The target is a Porphyromonas protein annotated as a polyketide cyclase/dehydrase and lipid transport protein, possibly a single domain of it.

Target sequence: MKVSSTPREIKAPIALVFAKVSNFENLRPLAEKGAVGGVSIVVQNRDTCFLETSIVGNIELTIVQREEPTLVSVSPKGAPVNGSLSLILTPLSEETTSLTLTLEADVPIFAKAMVAKPMSEGVEKVAELLSSISFN

Starting antibody Fv: VH: EVQLVESGGGLVQPGGSLRLSCAASGFTLSDHSISWVRQAPGKGPEWVANISNDDDEIHYVDSVKGRFTISRDNAKNSLYLQMNSLRAEDTAVYYCARFEEKNGAFKYWGQGTLVTVSS VL: DIQMTQSPSSLSASVGDRVTVTCRASEFVYIFLNWYQQKPGKAPKVLIYAADNLESGVPSRFSGSGSGTDFTLTISSLQPEDFATYYCQQLFSETLTFGQGTKLEIK

This is the structural model for those sequences.
């Protein structure tokens, strides 16, 4: 099962966007805001953060691949199913970048219908939050 | 009106074969996940097989793998269960049931067709 | 396969009683649990989906609770039409399983 956010336009060069979103330390301002939409973030280091969710509990996210400047691959641990999270960057111009977040998960056949909408909404919200950080 | 009507049940000897049909009306069968669920006399329901609305993904309970085949015919808006190498423990009322993705439950069921496997 | 164990296997109750039926899964199924009612000679009828959501057209005296492995169906004030067998069903795994049932009889 695969869900993607809508593409988000960021007014910054792709190299700068990649540098920011490929380092979880840059998410600390979001972590300080507390829970947003039932999800809170705890940053451990540049490679690892934790999501605390009301539904599935604590999920460890680890950056497992950085393909500069277009792809950050993230592996979740502690989720009920195996999955992968991909942060995809596309240059729209020299000063503008498109950000898309894609979640792929091995959801059981009869659970797909019940989780499709929450998964899609969650992916959209995370993409929104990532695009809201400072790209100076 | 959503309706499911099973047919093709009957008395069959062990090792025999039988083909069940489920005629759907009031909806397009290929738009939904549809299961066969059986219930032996005096027992709870047992899920047997499902064909999904996506990519026609098919799943079976282990006890029927290799013996039963679920299929559908979109032109006839019908679901089938081909049952081969039948055993006494396959004796049950067989229902077809439509999975409701909105709710994650089997809301629409037929009235069932009885399969008896006996010497 | 995830085994679903219901308790009690049967019970007798009177109209107006509060009735509770429990269901335990052998593995964690989160909220992926449904409750069905079945009367003799009829197919099961869904009452509760996703542990605690009431199906459309089902009376509000029915409620569900629980998550993970332990689940409860409650009938707050038993009516004559509620005498039936009740089944829980998990749908977290690729192979669905039902409980063995709880038969609710008139006292």
């Amino acid at each position: 099962m695969k869900v993607s956010s809508t593409p988000r336009e960021i007014k910054a060069p792709i190299a700068l966007v990649f540098a920011k979103v490929s380092n979880f330390e840059n998410l600390r301002p979001l972590a300080e805001k507390g829970a947003v939409g039932g999800v809170s973030i705890v940053v451990q280091n540049r490679d690892t953060c934790f999501l605390e969710t009301s539904i599935v509990g604590n999920i460890e996210l680890t950056i497992v691949q950085r393909e500069e400047p277009t792809l950050v691959s993230v592996s979740p641990k502690g989720a009920p199913v195996n999955g992968s999270l991909s942060l995809i960057l596309t240059p729209l111009s020299e000063e503008t970048t498109s950000l898309t977040l894609t979640l792929e998960a091995d959801v059981p056949i009869f659970a797909k219908a019940m989780v499709a909408k929450p998964m899609s909404e969650g992916v959209e919200k995370v993409a929104e939050l990532l695009s809201s950080i400072s790209f100076n | 009106e959503v309706q499911l009507v099973e047919s093709g049940g009957g008395l069959v000897q062990p090792g025999g074969s039988l083909r069940l049909s489920c005629a759907a009306s009031g909806f397009t069968l290929s738009d939904h996940s549809i299961s066969w669920v059986r219930q032996a006399p005096g027992k709870g329901p047992e899920w047997v097989a499902n064909i999904s609305n996506d990519d026609d993904e098919i799943h079976y309970v282990d006890s029927v793998k290799g013996r039963f085949t679920i299929s559908r015919d979109n032109a006839k808006n019908s679901l089938y269960l081909q049952m081969n190498s039948l055993r006494a423990e396959d004796t049950a009322v067989y229902y077809c049931a439509r999975f409701e993705e909105k709710n994650g439950a089997f809301k629409y069921w037929g009235q069932g067709t009885l399969v008896t496997v006996s010497s | 396969d995830i085994q679903m164990t219901q308790s009690p296997s049967s019970l007798s109750a009177s109209v107006g009683d509060r009735v509770t039926v429990t269901c335990r899964a052998s593995e964690f199924v989160y909220i992926f649990l449904n409750w069905y009612q079945q009367k003799p000679g009829k197919a099961p009828k869904v009452l509760i989906y996703a542990a605690d959501n009431l199906e459309s057209g089902v009376p509000s005296r029915f409620s569900g609770s629980g998550s993970g492995t332990d689940f409860t169906l409650t009938i707050s004030s038993l009516q004559p039409e509620d005498f039936a067998t009740y089944y829980c069903q998990q749908l977290f795994s690729e192979t669905l399983t039902f409980g063995q049932g709880t038969k609710l009889e008139i006292k």

The site comprised target loops at Ile55–Val56, Pro80–Val81 and Pro108–Ala111, and the helical stretch Lys112–Val115. Numbering is sequential along each chain, including VH and VL. All structures were predicted and all outcomes came from comparing those models, so nothing here was measured. Each design was made from, and judged against, the best one so far, the incumbent.

## Design 1

VL Tyr30Ile ranked better than the start and became the incumbent. In CDR-L1, tyrosine had rested against target Pro80, whereas isoleucine reached both Pro80 and Val56. VL Phe92 also gained contact with target Val81 and Pro108, suggesting that the compact side chain let these nonpolar surfaces settle together.

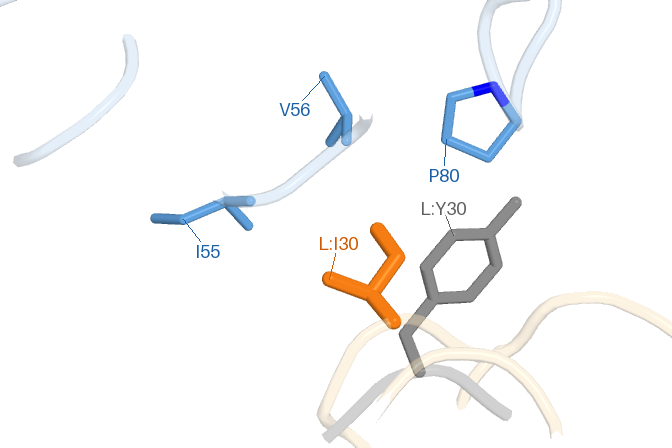
VL Tyr30Ile beside target Ile55, Val56 and Pro80, with the old side chain gray, the new one orange and target residues blue. These views use one predicted model apiece and draw its polar contacts as dashes; the text follows the consensus of the predictions, so the two can differ.

## Design 2

VH Ser35Phe was predicted to be tolerated, without advantage, so the incumbent stayed. The CDR-H1 serine had only grazed target Phe110, and the new ring packed against it. VL Phe28 also met target Pro80, but the salt bridge from VH Glu57 to target Lys112 disappeared, perhaps cancelling the gains.

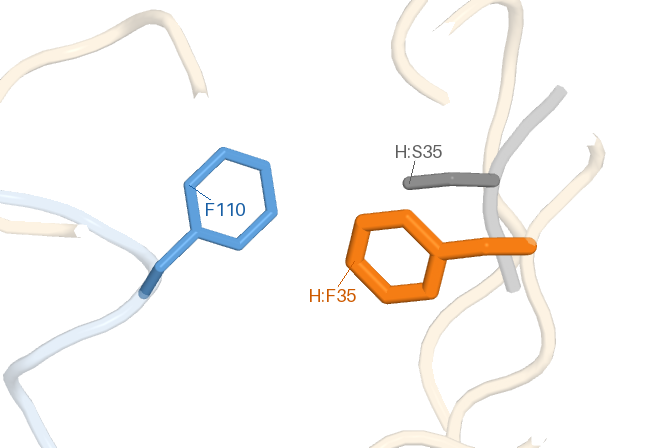
VH Ser35Phe with target Phe110.

## Design 3

VL Phe92Pro ranked far worse and was discarded. This CDR-L3 phenylalanine had covered target Pro80, Val81 and Pro108, and with proline the complex could not be modelled reliably. Losing the ring and constraining the backbone may both have contributed.

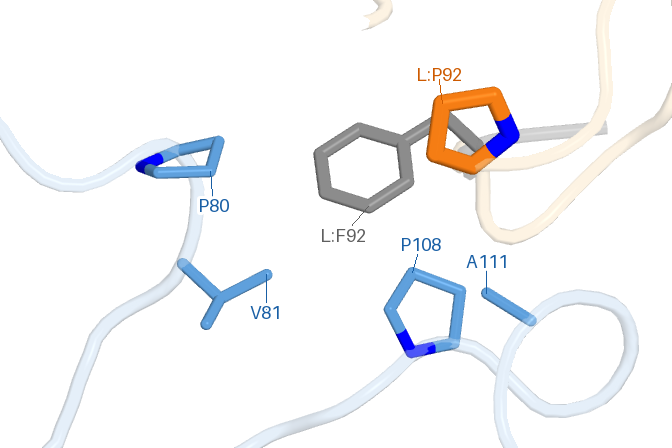
VL Phe92Pro with target Pro80, Val81, Pro108 and Ala111.

## Design 4

VL Leu96Phe was predicted to be severely damaging. The CDR-L3 leucine had lain against target Phe110, and its replacement left no trustworthy binding geometry. There was probably too little room for another ring.

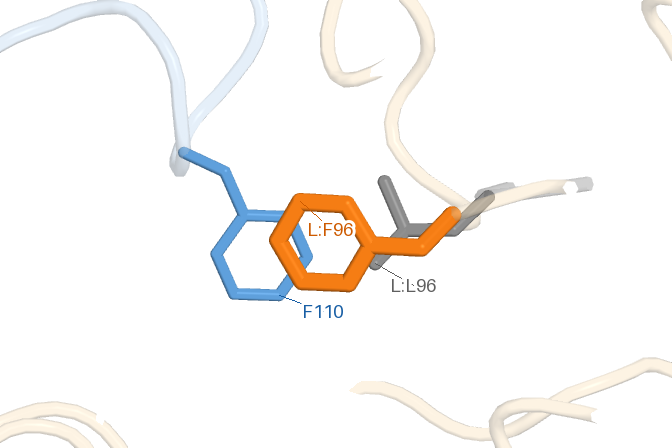
VL Leu96Phe with target Phe110.

## Design 5

With VL Phe92Leu, the modelled interface deteriorated. Leucine held target Pro80 but lost Val81 and Pro108, and the VH Glu57 salt bridge broke. Taken with the proline result, this suggested that the patch needed the breadth of a ring.

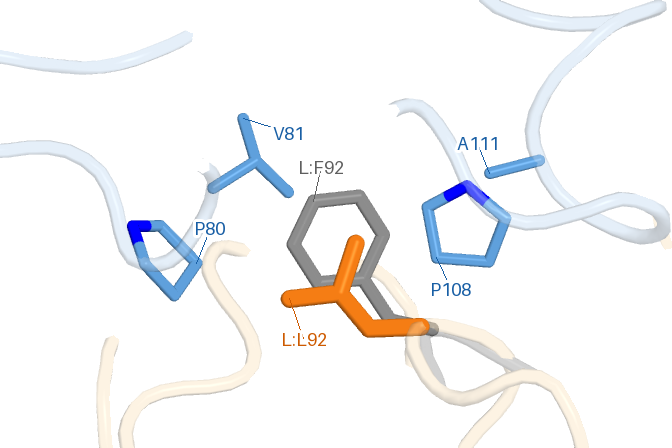
VL Phe92Leu with target Pro80, Val81, Pro108 and Ala111.

## Design 6

VH Gly104Lys was expected to reduce affinity sharply. The CDR-H3 glycine had just brushed target Met114, and the lysine variant could not be placed with confidence. A long, charged side chain may have crowded the helix or disturbed a turn that needed glycine.

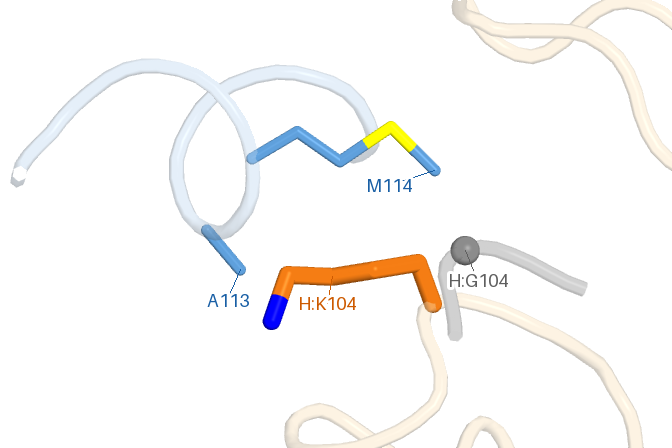
VH Gly104Lys with target Ala113 and Met114.

## Design 7

VL Phe32Leu ranked worse. In CDR-L1, phenylalanine had spanned target Ala111, Met114 and Val115, but leucine fell short of Val115. Although VL Glu94 gained contact with target Pro108, VL Phe92 lost it, and the VH Glu57 salt bridge opened. The smaller residue apparently supported the helix less well.

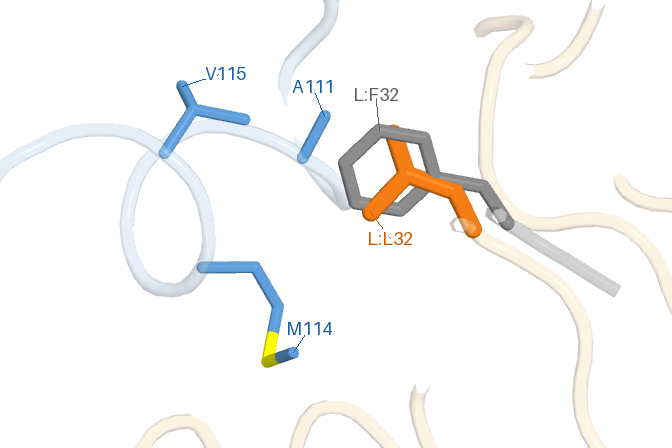
VL Phe32Leu with target Ala111, Met114 and Val115.

## Design 8

VH Asn103Ile and the reversion VL Ile30Tyr were together predicted to be damaging. In CDR-H3, asparagine had skimmed target Met114, while isoleucine found no consistent partner. Tyrosine kept target Pro80 but gave up Val56, and VL Phe92 lost Pro108. This largely undid the first design's contacts, implicating the reversion, though the VH mutation's share was unknown.

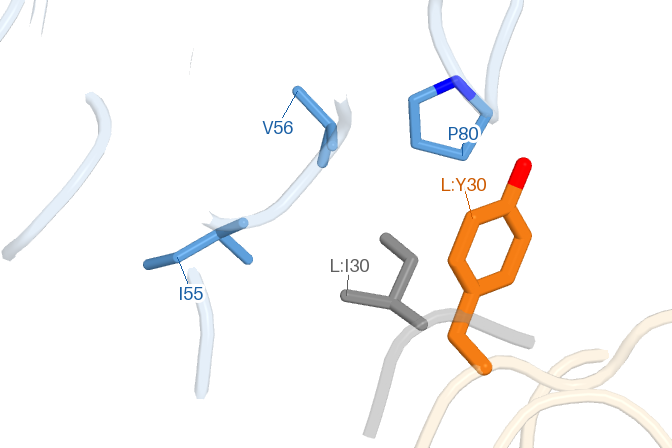
VL Ile30Tyr with target Ile55, Val56 and Pro80.

## Design 9

VL Glu94Asp was expected to enhance affinity and became the incumbent. The CDR-L3 glutamate had only loosely approached target Val107 through Phe110, whereas aspartate hydrogen-bonded to the backbone of Ile109. Shortening the side chain by one methylene kept the charge and probably positioned the carboxylate better.

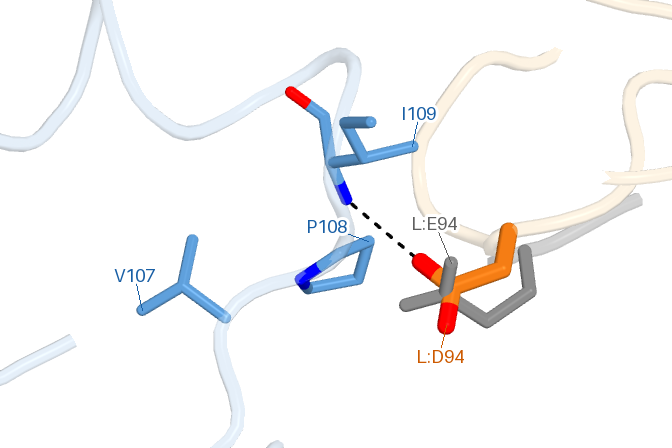
VL Glu94Asp with target Val107, Pro108 and Ile109.

## Design 10

With VH Asp55Gly and VL Thr95Ile, the modelled interface improved, and both were carried forward. Neither position, in CDR-H2 and CDR-L3 respectively, made persistent contact with the target before or after. VL Asp94 did gain packing against target Ile109, hinting at an indirect effect, but the contacts could not credit either mutation.

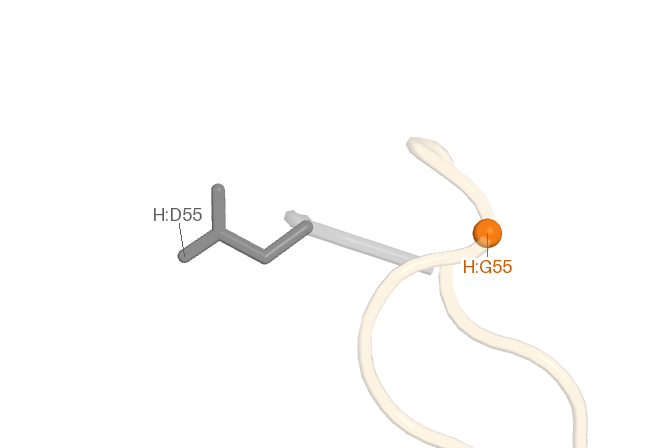
VH Asp55Gly, with the old binder laid onto the new pose and no target residue close enough to draw.

## Design 11

VL Ile30Phe ranked worse. Like isoleucine, phenylalanine contacted target Val56 and Pro80, so the differences lay elsewhere. VH Glu101 gained target Ala113, but the VH Glu57 salt bridge was lost, as were the contacts of VL Phe28 with Val56 and VL Leu91 with Met114. As with tyrosine, the bulkier ring seemed to unsettle the surrounding fit.

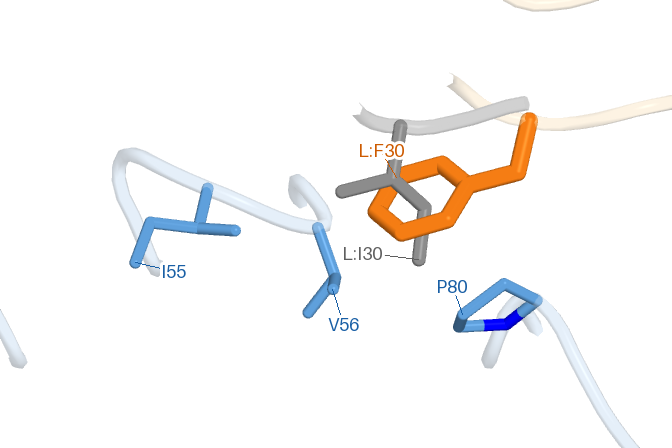
VL Ile30Phe with target Ile55, Val56 and Pro80.

## Design 12

VL Ser93Met was predicted to be highly damaging. The CDR-L3 serine had lightly touched target Pro108 and Phe110, and with methionine no dependable complex emerged. Wedged between VL Phe92 and Asp94, this position probably lacked space for a long side chain.

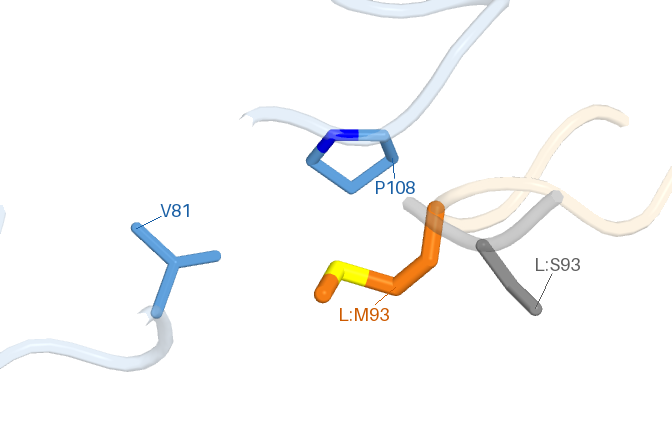
VL Ser93Met with target Val81 and Pro108.

## Design 13

VH Asn103Arg with VL Leu91Asn was predicted to be advantageous, and the pair became the incumbent. Arginine, like the asparagine before it, only brushed target Met114. In CDR-L3, VL Asn91 traded leucine's packing against target Phe110 and Met114 for a hydrogen bond to the Phe110 backbone, while VL Phe32 lost Ala111. That bond was a plausible source of the gain, but neither mutation was tested alone.

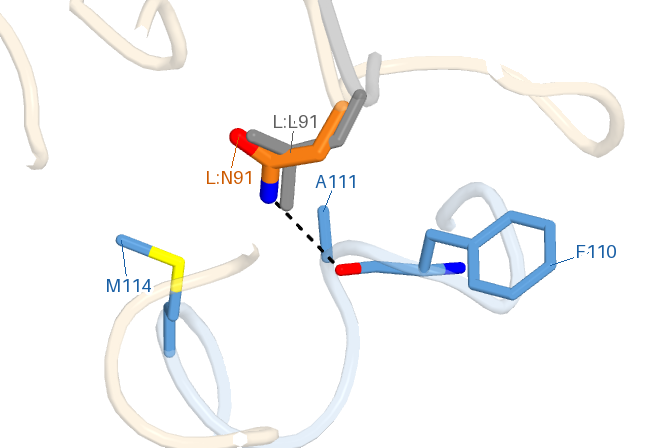
VL Leu91Asn with target Phe110, Ala111 and Met114.

## Design 14

VH Asn50Lys with VL Phe28Arg ranked far worse. The CDR-H2 asparagine had sat against target Phe110, while the CDR-L1 phenylalanine had skirted Ile55, Val56 and Pro80. The model gave no convincing arrangement of the complex. Both mutations put positive charge beside nonpolar surface, and either could have been responsible.

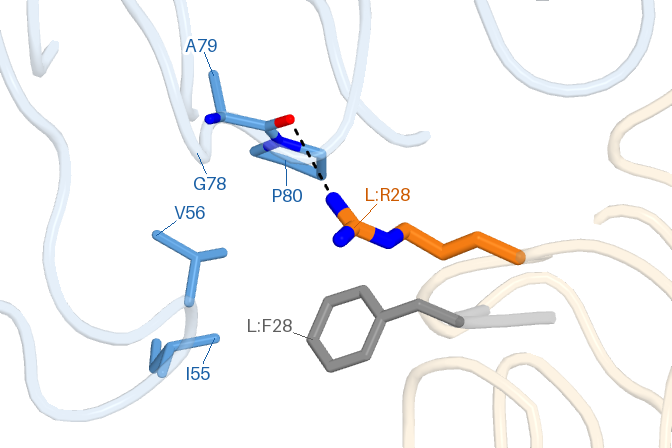
VL Phe28Arg with target Ile55, Val56, Gly78, Ala79 and Pro80.

## Design 15

With VL Asn91Arg, the modelled interface deteriorated markedly. Arginine kept the hydrogen bond to the target Phe110 backbone and added packing against Met114. VL Phe32 also regained target Ala111, and VL Ala50 reached Met114. These richer contacts did not explain the result, though burying a large charge where neutral leucine and asparagine had fitted may have been costly.

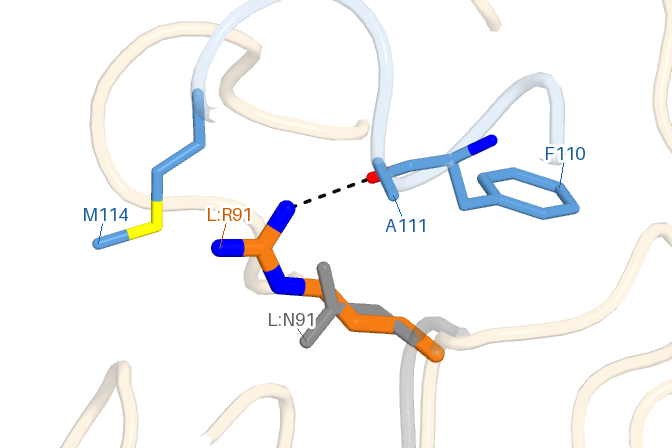
VL Asn91Arg with target Phe110, Ala111 and Met114.

## The overall best

Design 13 ranked far better than the start and had a confidently predicted interface. It carried VH Asp55Gly and Asn103Arg, with VL Tyr30Ile, Leu91Asn, Glu94Asp and Thr95Ile.

Final sequence: VH: EVQLVESGGGLVQPGGSLRLSCAASGFTLSDHSISWVRQAPGKGPEWVANISNDGDEIHYVDSVKGRFTISRDNAKNSLYLQMNSLRAEDTAVYYCARFEEKRGAFKYWGQGTLVTVSS VL: DIQMTQSPSSLSASVGDRVTVTCRASEFVIIFLNWYQQKPGKAPKVLIYAADNLESGVPSRFSGSGSGTDFTLTISSLQPEDFATYYCQQNFSDILTFGQGTKLEIK

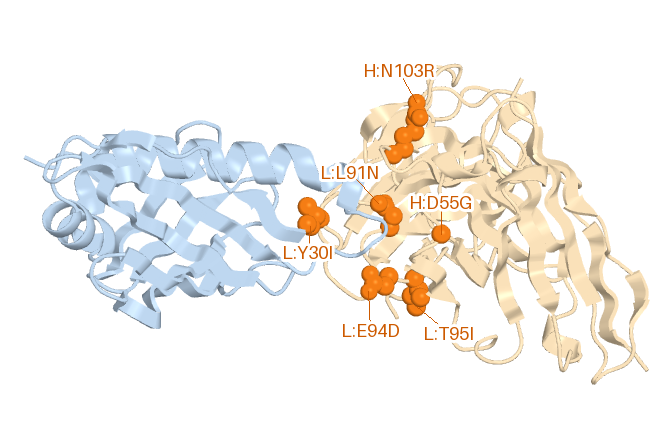
The whole final complex, with the target pale blue, the binder pale orange and side chains that differ from the start as orange spheres.

## What the target wants

The predictions favored a snug enclosure of target Phe110 by VH Trp47, Asn50 and Phe99 and VL Leu96, with VH His59 against Ile109. The exposed backbone of that loop suited short polar partners: VL Asp94 for Ile109 and, less certainly, VL Asn91 for Phe110. VH Glu57 paired with target Lys112, a salt bridge missing from several lower-ranked designs but also from a tolerated one.

On the flanking nonpolar surfaces, the models preferred phenylalanine at VL 92 over target Pro80, Val81 and Pro108, phenylalanine at VL 32 against Met114 and Val115, and compact isoleucine at VL 30 against Val56 and Pro80. They disfavored shrinking either ring, placing an aromatic residue at VL 30 or 96, lengthening VL Ser93, and putting a long cationic side chain at VH 104, at VL 91, or at VH 50 and VL 28 together.